# A nanobody against a GDSL-family lipolytic protein

The starting design is a nanobody that rests all three of its CDR loops on a lipolytic protein of the GDSL family from Paracholeplasma.

Target sequence: MKIVCQGDSITDCNRFHTDQPLGDGYVYLLQQERKNDTIINRGISGNRIPELFERWQKDTIEEKPDLLFILVGINEIWHKYKHNKPMTTKEYQANYERLIIETKKDLPNVKICLLEPFVFPIGHYEPQWMPDLLEEQKNVYELSFKYHTGFIPLQKIFDEALIHHTMVELLPDGVHPSLEGHKVIKEAIVEYLTLINFETPLK

Starting nanobody: QVQLQESGGGLVQPGGSLRLSCAASGSISLIIAMGWYRQPPGKQREWVATITYLDRKVYADSVKGRFAISRDNAKNTVYLQMNDLKPEDTAVYYCNADLGVVESWGQGTQVTVSS

Numbering runs sequentially along each chain, with no antibody scheme. In CDR1, the binder's backbone hydrogen-bonds to target K156, while binder S27 and S29 bond to target E191 and E160. Binder L30 lies against target E191 and Y192, and binder I32 against target Y141, F151 and P153. CDR2 brings Y53 to that same patch and adds contacts with target E116, K138 and E142. CDR3 covers target Y192, L195 and I196.

All structures and outcomes here are computed, and none has been tested by experiment. Each design mutates the best one so far, the incumbent, and is compared with it.

## Nonpolar side chains across the three loops

What's the binding outcome of I28V, I32L and M34V together? A predicted improvement, and this design becomes the incumbent. Binder V28 keeps the backbone hydrogen bond to target K156, L32 covers target Y141, F151 and P153 as isoleucine did, and position 34 has no lasting contact either way. These unchanged contacts don't explain the gain, and no single mutation can take the credit.

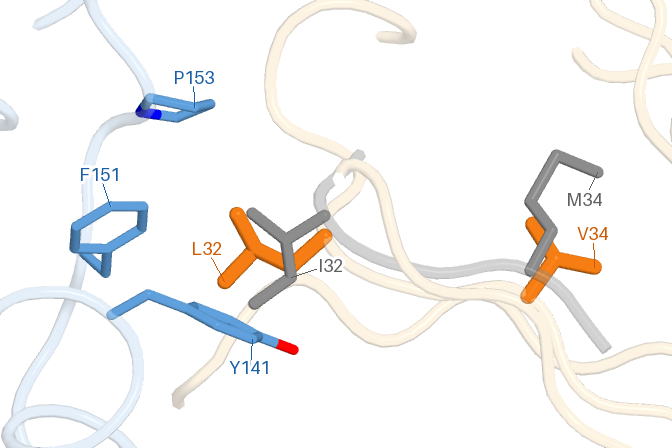
I32L and M34V near target Y141, F151 and P153, with old side chains in gray, new ones in orange and target residues in blue. Here and below, any dashes link polar atoms that lie close in one sampled model; some don't hold up in repeat predictions, and the text doesn't count them.

Imagine a version that differs from the incumbent only by L54K. How would its affinity compare? It is predicted to be far lower. Binder L54 in CDR2 leans on target K138, and with lysine there the binder finds no reliable placement. The leucine may suit the hydrocarbon stem of K138, whereas another lysine changes the shape and brings like charges together.

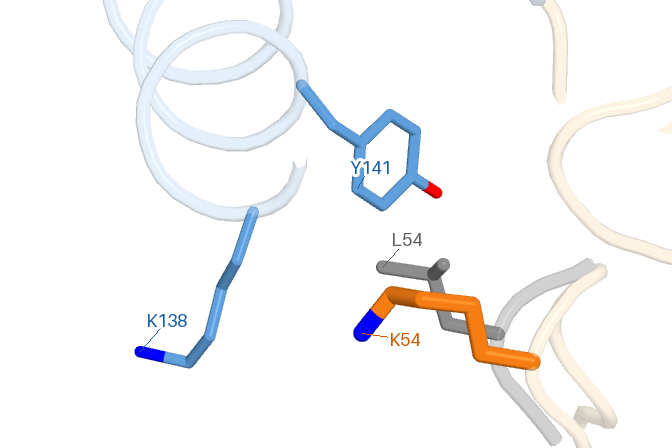
L54K laid onto the earlier design's pose, beside target K138 and Y141.

Were the binder to carry V102M, how would it fare? Likely far worse than the incumbent. Binder V102 in CDR3 touches target L195 and I196, but the methionine design has no dependable modelled position. Both residues are nonpolar, so the trouble may lie in replacing a compact, branched side chain with a long, flexible one.

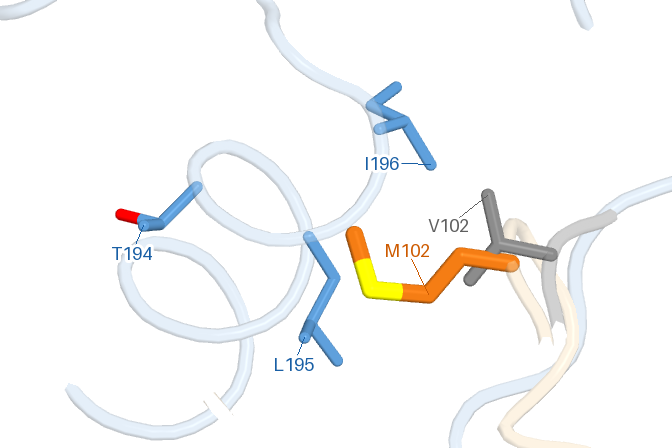
V102M laid onto the earlier design's pose, near target T194, L195 and I196.

## Around target K156

What does I31L do to binding? The prediction is a reduction. The backbone of binder I31 hydrogen-bonds to target K156, while L31 makes no stable contact. The whole binder shifts, also losing the V28 and S29 backbone bonds to K156 and the S27 packing against target E191. Binder Q1 and V2 gain backbone bonds to target T194 and L195, and L30 reaches target I152, but these apparently don't compensate. Isoleucine, which branches close to the backbone, may help hold CDR1 in shape.

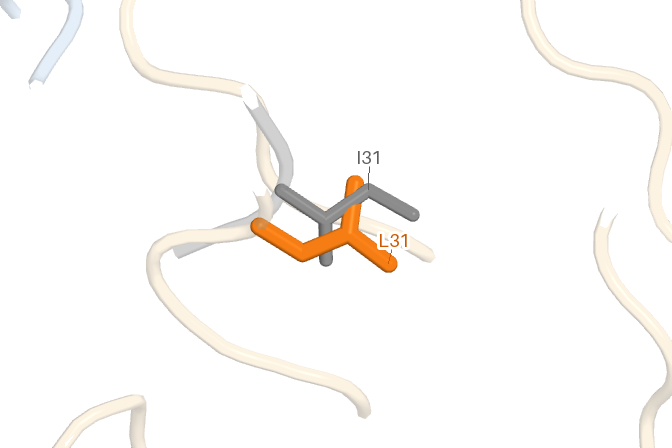
I31L with the old binder laid onto the new pose, where no target residue is close enough to draw.

Suppose the only mutation is Y53W. How would affinity compare? Far lower, by prediction. Binder Y53 hydrogen-bonds to target E116 and nestles against it, Y141, F151, P153 and K156. With tryptophan, no convincing complex emerges. The larger ring lacks tyrosine's hydroxyl and probably fits this crowded spot poorly.

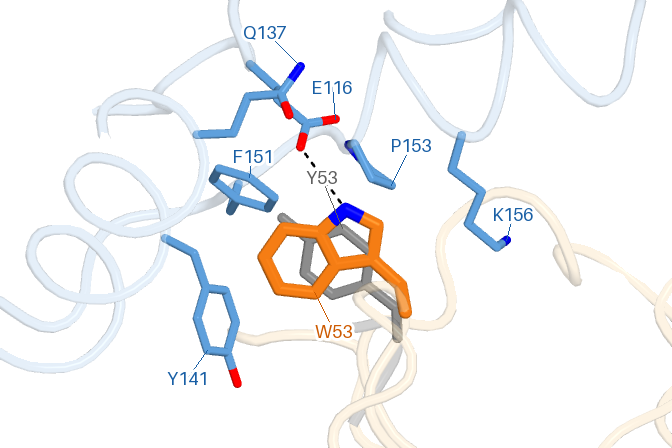
Y53W among target E116, Q137, Y141, F151, P153 and K156.

How would a binder carrying L30V fare? Likely much worse. In the incumbent, binder L30 reaches target E191, Y192 and L195, and with valine the binder's placement becomes uncertain. The shorter side chain plausibly cannot span that stretch of helix.

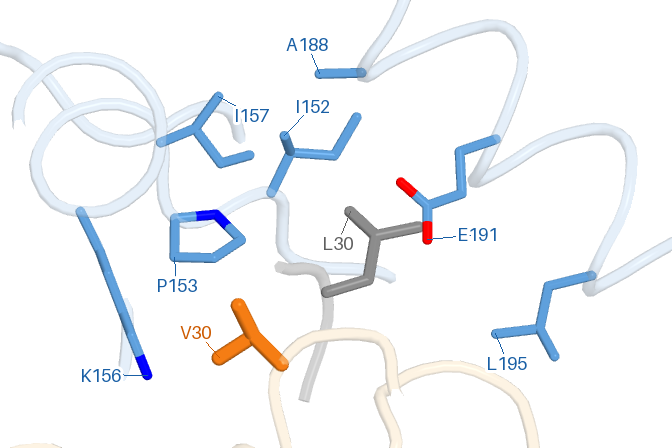
L30V amid target I152, P153, K156, I157, A188, E191 and L195.

## Beside target L195 and E142

What's the outcome of L99M? Predicted binding improves, and the mutation joins the incumbent. Binder position 99 in CDR3 rests on target L195 both before and after. Flexible methionine may settle more comfortably against that leucine, though the contacts themselves show no difference.

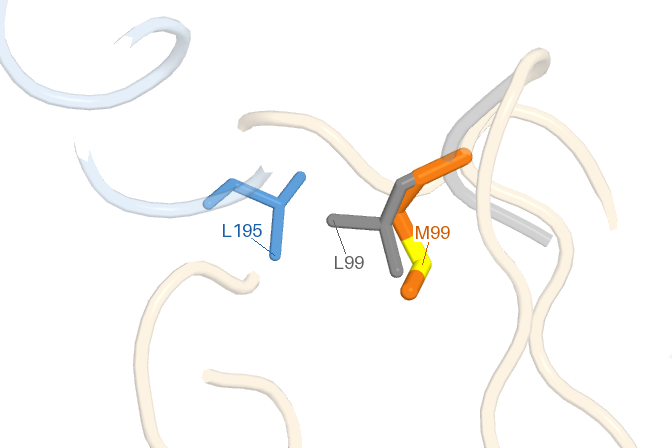
L99M beside target L195.

Picture the incumbent with R56V alone. Where would its affinity stand? Higher, as modelled, so this design takes over. Binder R56 in CDR2 forms a salt bridge with target E142 in the starting design, but only grazes it in the incumbent. V56 has no persistent target contact. A long, charged side chain may offer little once its pairing has faded, but no new contact accounts for the gain.

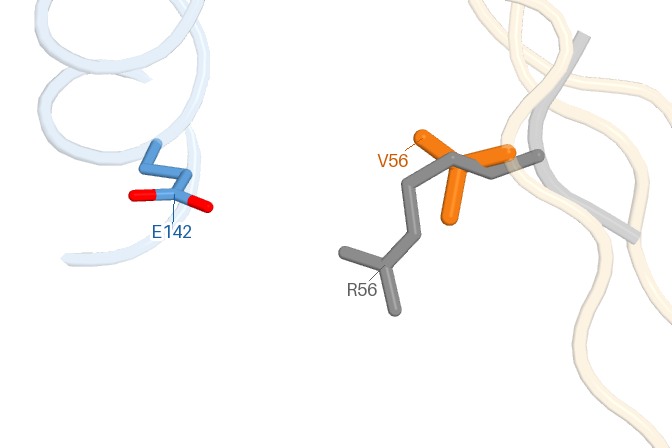
R56V near target E142.

## Target Y141, F151 and the helix bearing L195

Were the binder to carry L32S, how would it do? Likely far worse. Binder S32 still touches target Y141 and F151, but loses the leucine's contact with P153. Elsewhere, binder S27 stops packing against target E191, Y53 leaves Y141, and L54 moves from K138 to Q137. Binder V56 picks up K138, and D98 gains a hydrogen bond to Y141. A small polar residue seems to leave this nonpolar patch underfilled, unsettling its neighbors.

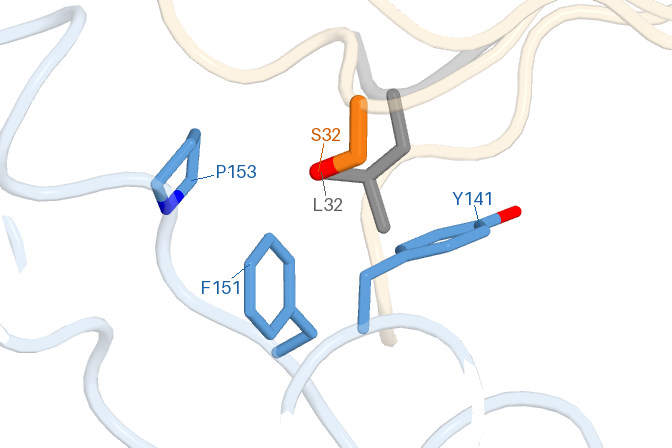
L32S against target Y141, F151 and P153.

What happens to binding with L30S? A large predicted reduction. Binder L30's hold on target E191, Y192 and L195 gives way to a design with no trustworthy placement. Since valine also does badly here, the position appears to need leucine's reach as well as its nonpolar surface.

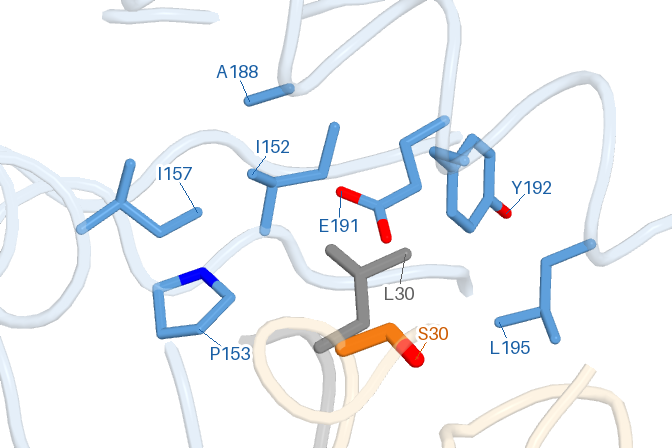
L30S laid onto the earlier design's pose, near target I152, P153, I157, A188, E191, Y192 and L195.

Imagine changing only V102I. How would affinity compare? It is expected to be roughly unchanged, and the incumbent keeps its valine. Either binder residue rests on target L195. Isoleucine retains the branching next to the backbone that methionine lacks, which may be why it is tolerated.

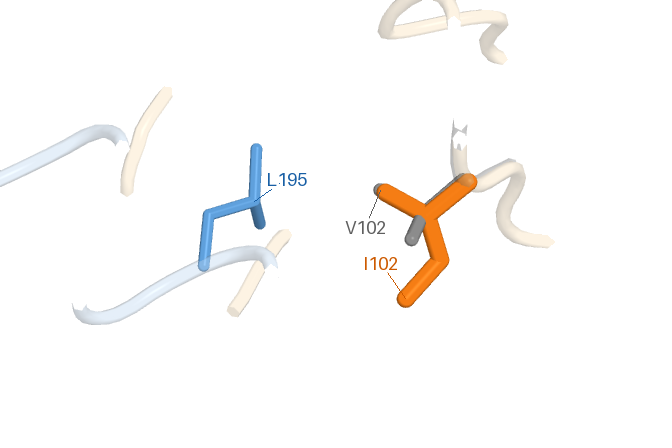
V102I beside target L195.

## Where CDR1 and CDR2 meet the target

How would the binder fare with L32V, A33S and Y53L together? Likely far worse, and it cannot be placed with confidence. In the incumbent, binder L32 and Y53 share target Y141, F151 and P153, Y53 bonds to E116, and A33 just brushes Y141. Shrinking both large residues could hollow out this patch, but the loss can't be assigned to any one mutation.

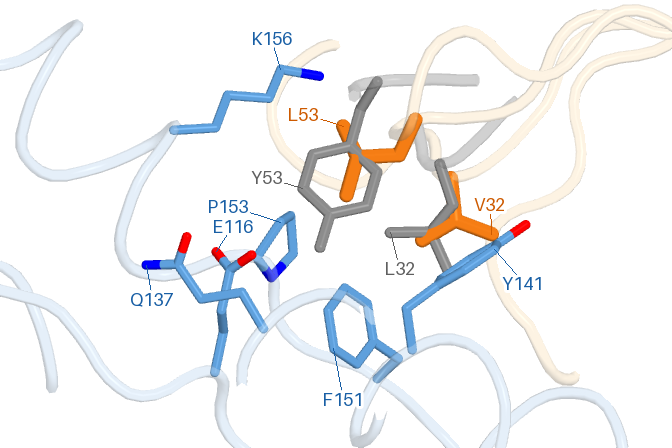
Y53L and L32V near target E116, Q137, Y141, F151, P153 and K156.

What's the binding outcome of Y53V? A steep predicted drop. Binder V53 still touches target Y141 and K156, but gives up F151, P153 and E116, including the hydrogen bond. Binder L54 gains contact with Y141, while S29 loses its backbone bond to K156. With both larger and smaller replacements doing poorly, tyrosine's pairing of a flat ring and a hydroxyl seems well matched to this spot.

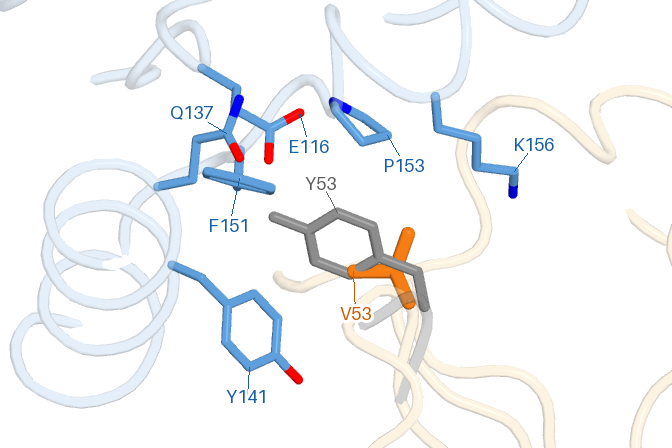
Y53V among target E116, Q137, Y141, F151, P153 and K156.

Take a version that differs only by L54W. How would its affinity compare? It is computed to be much lower. Binder W54 lies on target Y141, whereas leucine lay on K138. Binder T52 and Y53 both lose Y141, and Y53 no longer packs against E116. The bulky ring appears to displace its neighbors. Taken with the lysine result, this suggests a need for a medium-sized, uncharged side chain.

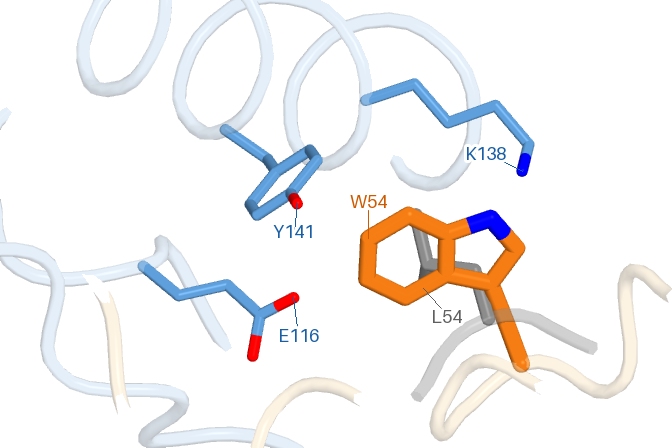
L54W near target E116, K138 and Y141.

## CDR1 beside target E160 and E191

Were the binder to carry S27N, S29F and A33I, how would it fare? Likely far worse than the incumbent. Binder N27 keeps the hydrogen bond to target E191 but loses serine's packing there. Binder F29 retains the backbone bond to target K156 and gains contact with I157 and E191, at the cost of the hydrogen bond to E160. Binder I33, like alanine, only skims target Y141, and V28 loses its bond to K156. Added bulk may disturb this polar network, though the mutations' separate effects are unknown.

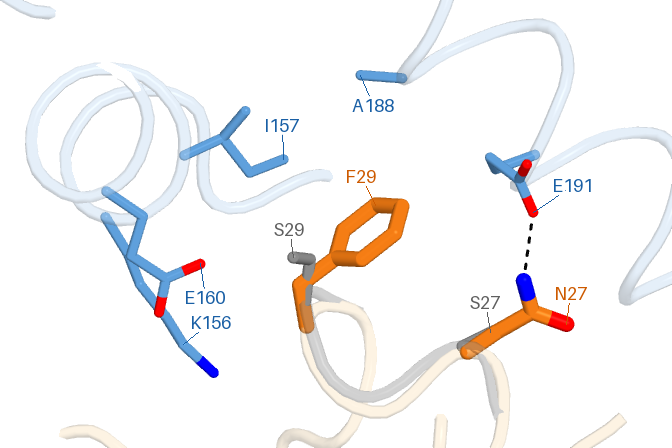
S29F and S27N near target K156, I157, E160, A188 and E191.

## The whole interface

The best design carries I28V, I32L, M34V, R56V and L99M. It is predicted to bind far better than the starting nanobody, with a confidently modelled interface.

Final sequence: QVQLQESGGGLVQPGGSLRLSCAASGSVSLILAVGWYRQPPGKQREWVATITYLDVKVYADSVKGRFAISRDNAKNTVYLQMNDLKPEDTAVYYCNADMGVVESWGQGTQVTVSS

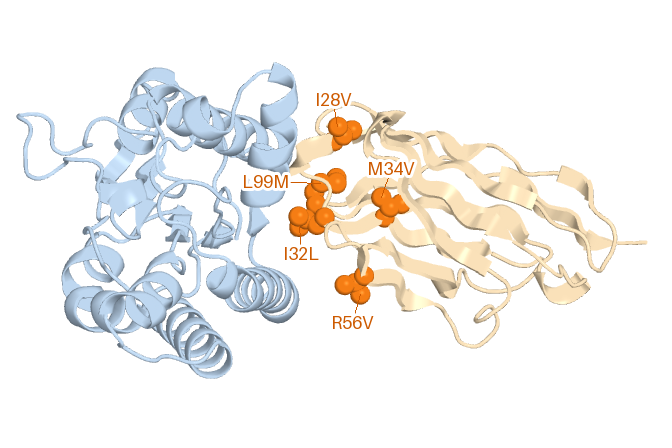
The final complex, with the target in pale blue, the binder in pale orange and side chains that differ from the start as orange spheres.

The predictions favor a binder that fills the target's Y141, F151 and P153 patch with leucine at 32 and tyrosine at 53, whose hydroxyl can pair with target E116. They favor leucine at binder 30, spanning target E191, Y192 and L195, and at binder 54, against target K138. Next to target L195, they prefer methionine at 99 and valine or isoleucine at 102. The best design also keeps the backbone of binder 28, 29 and 31 bonded to target K156, with isoleucine at 31 and serines at 27 and 29 facing the target's glutamates. At binder 56, valine is preferred to arginine.

The changes to avoid, by these predictions, are shorter side chains at binder 30, serine at 32, leucine at 31, a larger or smaller residue at 53, lysine or tryptophan at 54, and methionine at 102. This target appears to reward a close match of shape more than added bulk.